# A nanobody against an OmpR/PhoB-type domain

The surface this nanobody covered was a largely hydrophobic stretch of β-strands, with an adjoining loop and part of a helix at its edges. It belongs to an OmpR/PhoB-type domain-containing protein from Enterobacterales. All structures and binding effects described here were predicted by computation, and none was measured in an experiment.

Target sequence: MPTEVYGFIINGCVIFNVEKRKLICYQDESADMAFSIKIVSLNDTQSRLLSFLLRNRGDDFIDKENIMESVWDDFGLSSSSQRLWQSVNDLRKKLFVVGVKNDIIINVHGAGYKIDDSQVLSLYAY

Starting nanobody: QVQLVESGGGLVQAGGSLRLSCAASGRTDDILAMGWFRQAQGKEREFVATITWESGITYYTNSVKGRFTISRDDATNTVYLQMNSLKPEDTAIYYCAAYLPDPSDSDDVGSAEKYWGQGTQVTVSS

Here is the predicted structure of the unmutated complex.
């Protein structure tokens, strides 16, 4: 029974491979009839952050203390609300550049973030 | 760094079928996608079909949808193009393409490079 999510499809067109830390857009929007592939690399923290947000996308919101614990603290890294905010902004930029034109990460002021669940599907490995 | 060898081209009457094959060798571990382009005499090379390597997602140019099927064999790094209901306007040199990351690209943002085979002639007579 496949139980392991290896990645996500975002907006039906961008694949996030968690282990390889890649955002990959197949069929760039700028191509008229040409096929191309755009690749954006994430560092370890960015990949963990995006993976954590997407795995928890069904929740009303994702608490910032839980994010900081799972993405930084559990890996022996220091965390802060400011570092989280900057990392989310950096993720937004990378998502936009690779082809996710609608921001899927929604601020919940003072509390954390939520994900536009309608734009995301999980990819499972057997 | 990657070598692509096409086969399966030939002459066929309109309404007939052909199956193209393309085997990749060399630097195959990084293949992101493989596919087919074609170039009719006096025209520019145009996209036909692509299949993503990890996820198996397929893309087709509109003029071949429903008639052509792209598939892959992971074990042999081979892509196939099953071409049914062939028309004279399908006459072209068909080129295999492989998409790999640019090995010299150290930036977080990049594009896959395309590597080409030598091409195989497909001729559809009326």
């Amino acid at each position: 029974m496949p139980t392991e999510v290896y990645g996500f499809i975002i907006n039906g067109c961008v694949i996030f491979n968690v282990e390889k830390r890649k955002l990959i857009c197949y069929q760039d929007e700028s191509a008229d009839m040409a096929f191309s592939i755009k690749i954006v690399s994430l560092n370890d923290t960015q990949s963990r952050l995006l993976s954590f947000l997407l795995r928890n996308r069904g929740d009303d919101f994702i608490d910032k203390e839980n994010i900081m614990e799972s993405v930084w603290d559990d890996f022996g890294l220091s965390s802060s609300s400011q570092r989280l905010w900057q990392s989310v902004n950096d993720l937004r930029k990378k998502l936009f550049v690779v082809g996710v034109k609608n921001d899927i990460i929604i601020n919940v002021h003072g509390a954390g973030y939520k994900i536009d669940d309608s734009q995301v599907l999980s990819l499972y490995a057997y | 760094q990657v070598q692509l060898v096409e086969s399966g081209g030939g002459l066929v009457q309109a309404g007939g079928s052909l199956r193209l094959s393309c085997a990749a060798s060399g630097r195959t571990d990084d293949i992101l996608a493989m596919g087919w382009f074609r170039q009719a005499q006096g025209k520019e090379r145009e996209f036909v079909a692509t299949i993503t390597w990890e996820s198996g997602i397929t893309y087709y140019t509109n003029s071949v949808k429903g008639r052509f099927t792209i598939s892959r064999d992971d074990a042999t790094n081979t892509v196939y193009l099953q071409m049914n209901s062939l028309k004279p306007e399908d006459t072209a040199i068909y080129y295999c393409a492989a998409y790999l990351p640019d090995p010299s690209d150290s930036d977080d943002v990049g594009s896959a490079e395309k590597y080409w085979g030598q091409g195989t002639q497909v001729t559809v007579s009326s």

Residues are numbered sequentially along each chain, without an antibody numbering scheme. Each step was made on the running best and compared with it.

## The target's F35 and the helix edge

Step 1, Y59V+D108N, reduced predicted binding. In the starting design, CDR2 residue Y59 lay against target Y26 and F35, while CDR3 residue D108 formed a salt bridge with target K94 and a backbone hydrogen bond with target S41. The variant could not be placed reliably, so the loss of the ring or the charge is only a plausible cause.

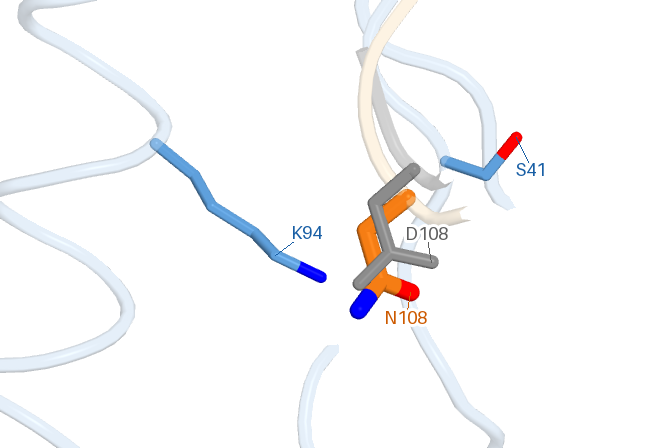
D108N beside target S41 and K94, with the old side chain gray, the new one orange and target residues blue. Dashes in these pictures mark polar contacts in a single prediction; the text goes by what most predictions agree on, which may be fewer bonds.

With Y59H+Y99K+V109E in step 2, predicted binding was greatly reduced. CDR3 residue Y99 had touched target F35 and I37 and hydrogen-bonded to the F35 backbone, and binder V109 had met target V40 and V97. No trustworthy pose emerged, but charges would probably suit these nonpolar partners poorly.

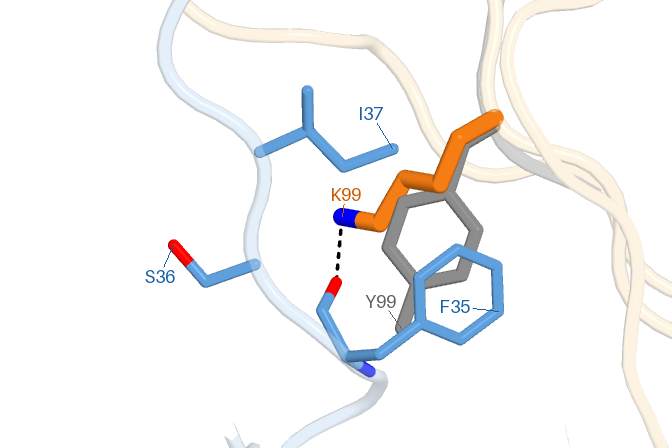
Y99K with target F35, S36 and I37.

Step 3, T50V+D107G, improved predicted binding and became the running best. CDR2 position 50 touched target F35 before and after, but valine replaces threonine's hydroxyl with a methyl, plausibly a better neighbour for a phenyl ring. CDR3 position 107 had no persistent target contact in either form, though its contribution cannot be excluded.

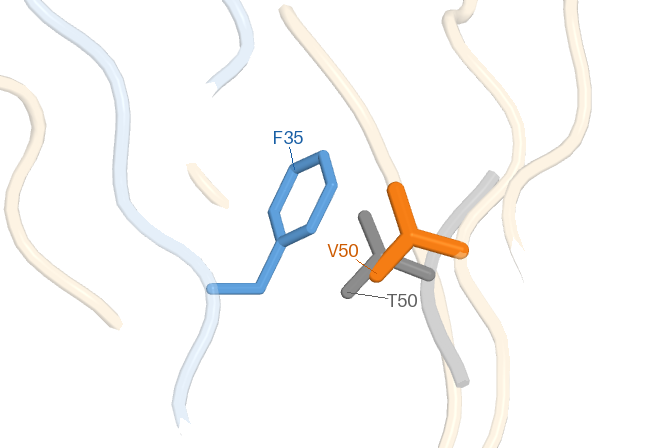
T50V next to target F35.

Step 4 tried L32E+V109L, and predicted binding was reduced. CDR1 residue L32 had rested on target I37 and I39, its backbone hydrogen-bonded to target Y26. Glutamate kept only I39 of these and added a salt bridge to target K22, while binder L109 still reached target V40 and V97. The new ion pair may not have repaid the lost contacts, or the larger leucine may have fitted less well.

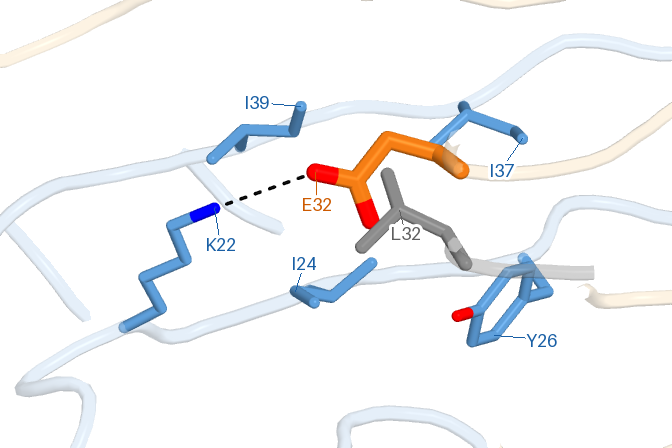
L32E among target K22, I24, Y26, I37 and I39.

## CDR2 around the target's Y26

V50L+I57G+Y59W, in step 5, sharply reduced predicted binding. Binder L50 and W59 both touched target F35, but position 59 lost target Y26, and glycine removed the contact between binder I57 and target I15. Framework residues E46 and F47 also lost contacts with target M33 and A34, despite gains elsewhere. Larger side chains around F35 may have crowded that target loop.

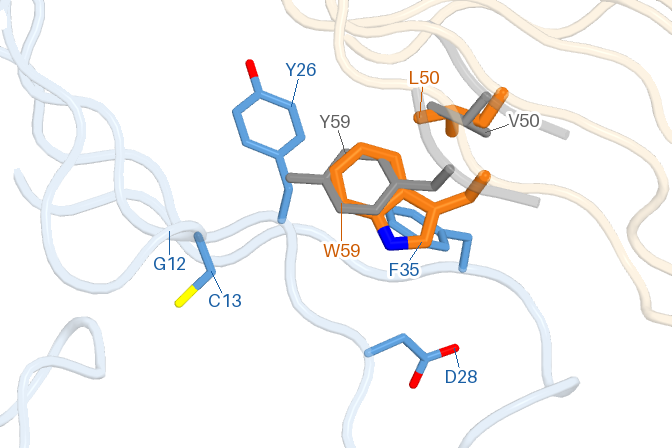
Y59W+V50L with target G12, C13, Y26, D28 and F35.

In step 6, T52H+Y59M+S111A left predicted binding reduced. Binder H52 added target I15 to its contact with target Y26, binder M59 kept the tyrosine's partners, and CDR3 position 111 still only grazed the target. Those contacts do not explain the decline, although elsewhere binder L32 lost target I37 and binder F47 lost target A34.

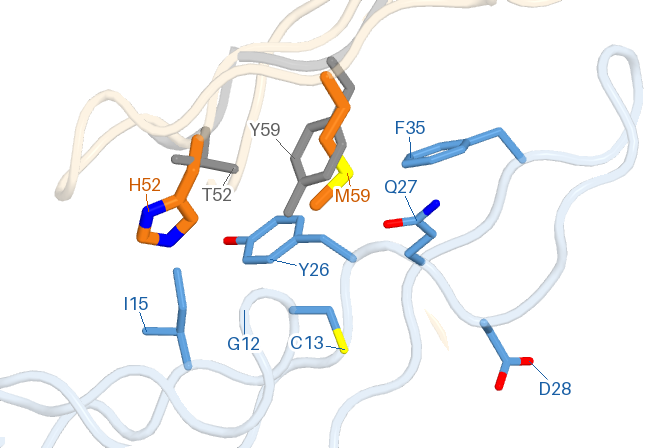
Y59M+T52H with target G12, C13, I15, Y26, Q27, D28 and F35.

Step 7 combined Y59L+V109S, and predicted binding was much reduced. The changes took an aromatic ring away from target Y26 and F35 and put a small polar residue where valine had met target V40 and V97. Both patches may have suffered, but the new arrangement was too uncertain to read.

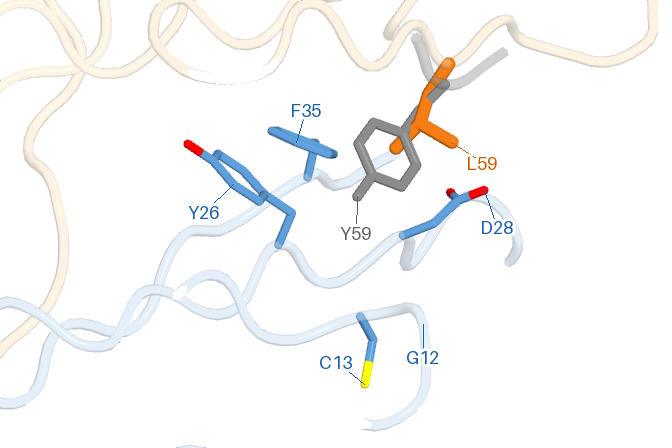
Y59L with target G12, C13, Y26, D28 and F35.

## The CDR2 tip and the CDR3 strand pairing

Step 8, T52V+S55F+A112L, strongly reduced predicted binding. Binder V52 stayed on target Y26, and binder F55 spread over target Y6, G7, I15 and L123, a patch serine had hardly reached. In CDR3, L112 touched target I37 and I39 but lacked alanine's backbone hydrogen bond to I37. Binder Y99 also lost its hydrogen bond to target F35, and binder L32 and V109 lost target I37 and V40, respectively. Bulk at 112 may have lifted CDR3 off the target strand.

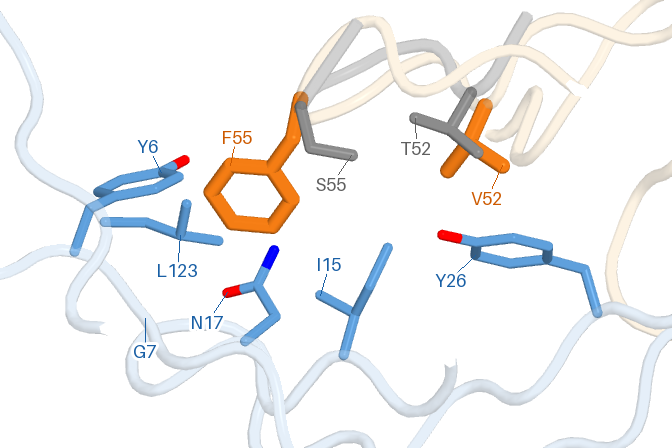
S55F+T52V near target Y6, G7, I15, N17, Y26 and L123.

In step 9, S55V+G110E+S111I improved predicted binding, and all were carried forward. Where the serines had only brushed the surface, binder V55 now settled against target I15 and L123, and binder I111 against target K38. Binder E110 kept glycine's backbone hydrogen bond to target I39 and also leaned on that residue. Small contact losses at binder F47 and D108 were tolerated. The β-branched side chains probably filled loose spots without disturbing the strand pairing, though no change was tested alone.

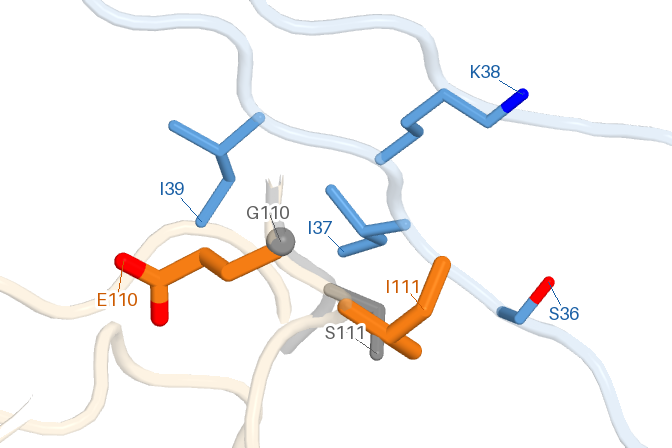
G110E+S111I along target S36, I37, K38 and I39.

## The hydrophobic centre

Step 10 introduced L32V+T52F, which improved predicted binding and gave a new running best. Binder T52 had touched target Y26, whereas F52 reached target I15, I24, F35 and I37. Binder V32 exchanged leucine's contacts for one with target I24, and binder I57 gained target I9. The ring plausibly tied together the nonpolar side chains of the target's strands and loop, perhaps with the shorter valine making room.

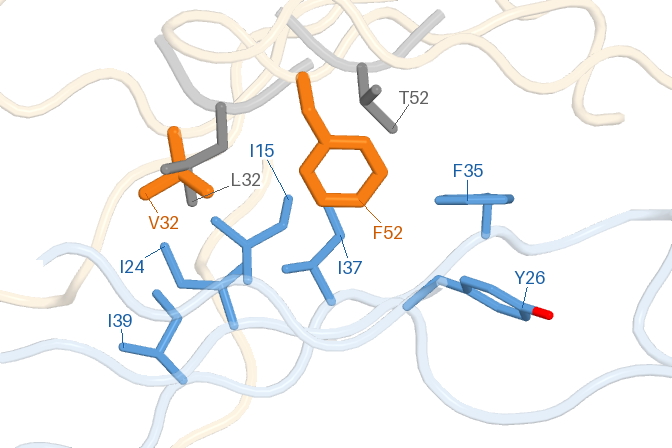
T52F+L32V among target I15, I24, Y26, F35, I37 and I39.

After F52V+Y99P in step 11, predicted binding was greatly reduced. Both binder rings had contacted target F35 and I37, and proline has no hydroxyl to offer the target backbone. No dependable pose was found, but stripping these aromatics from the centre is a reasonable explanation.

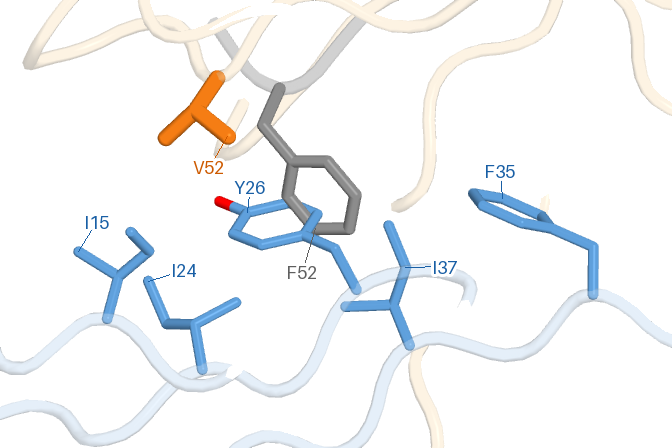
F52V with target I15, I24, Y26, F35 and I37.

Step 12, V50Y+Y99I, brought a large reduction in predicted binding. Binder Y50 still touched target F35, but binder I99 kept only target I37, losing both the packing and the hydrogen bond with F35. Binder K114 picked up a bond to that backbone, while binder F52 lost target I24 and binder E46 lost target M33. A tyrosine at 50 apparently could not stand in for one at 99, and may itself have been too large.

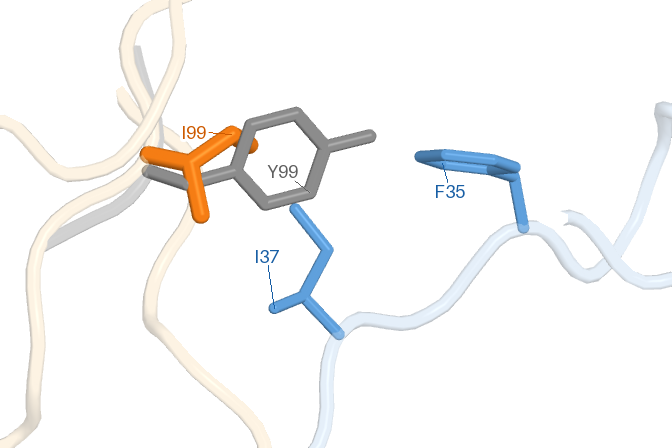
Y99I beside target F35 and I37.

## The target's loop and the strand that follows it

Step 13 made D29S+Y99D+A112R, and predicted binding was severely reduced. The backbones of binder D29 and A112 had hydrogen-bonded to target K20 and I37, respectively, and binder Y99 had covered target F35 and I37. The variant's position was uncertain. A carboxylate in place of the ring and a long cation in place of alanine were both likely liabilities on this nonpolar surface.

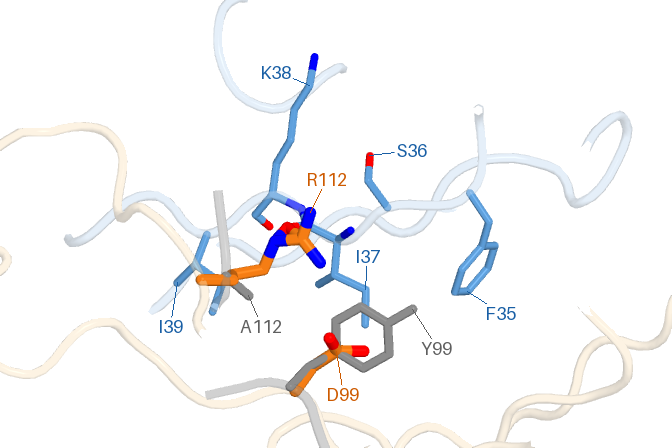
A112R+Y99D with target F35, S36, I37, K38 and I39.

A33K+Y59Q, in step 14, also greatly reduced predicted binding. CDR1 residue A33 had scarcely met target I37, while lysine lay against it and formed a salt bridge with target E29. Binder Q59 kept target Y26, but the nanobody shifted, and its residues 47, 50 and 59 all lost target F35. The new polar contacts seem to have been a poor exchange for enclosing that ring.

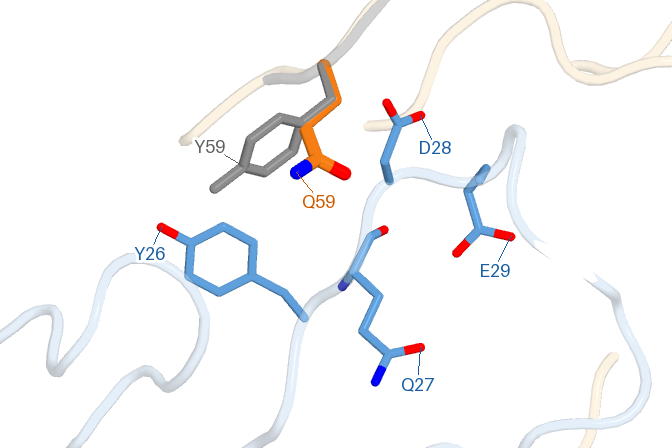
Y59Q with target Y26, Q27, D28 and E29, the old binder superimposed on the new pose.

In step 15, E110L+A112F left predicted binding far reduced. Binder E110 and A112 had paired, backbone to backbone, with target I39 and I37. The variant gave no reliable structure, but the result fits the suggestion from steps 8 and 13 that binder position 112 has little room.

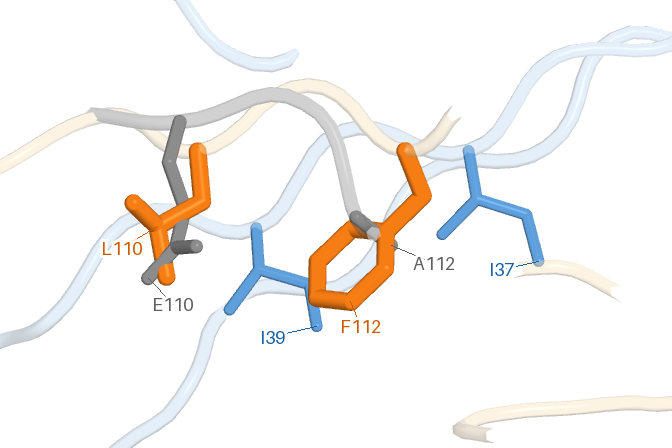
A112F+E110L beside target I37 and I39.

## The whole interface

The best design overall came from step 10 and carried L32V+T50V+T52F+S55V+D107G+G110E+S111I. Its predicted binding was greatly improved over the start, and its interface was modelled with confidence.

Final nanobody: QVQLVESGGGLVQAGGSLRLSCAASGRTDDIVAMGWFRQAQGKEREFVAVIFWEVGITYYTNSVKGRFTISRDDATNTVYLQMNSLKPEDTAIYYCAAYLPDPSDSGDVEIAEKYWGQGTQVTVSS

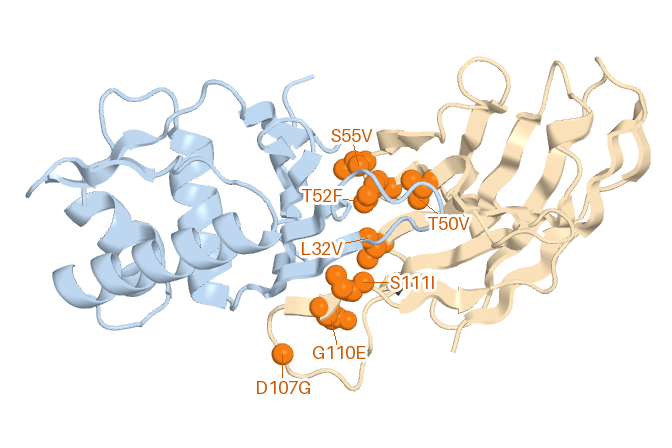
The final complex, with the target pale blue, the binder pale orange and side chains that differ from the start as orange spheres.

The predictions favored a binder that surrounds target F35 with aromatics at 47, 52, 59 and 99 and a compact valine at 50, with F52 and Y99 also covering target I37. They favored a CDR3 whose backbone at 108, 110 and 112 pairs with target S41, I39 and I37, keeping alanine at 112. Beside it, the best design retained an acid at 108 for target K94 and a valine at 109 for target V40 and V97. At the margins, modest aliphatic side chains at binder 32, 55 and 111 accompanied the gains.

The predictions disfavored replacing binder Y59 or Y99, adding bulk at 50 or 112, making 109 polar, and trading hydrophobic contact for a new salt bridge. Because every step combined changes, these preferences are inferences, firmest where different substitutions at one position pointed the same way.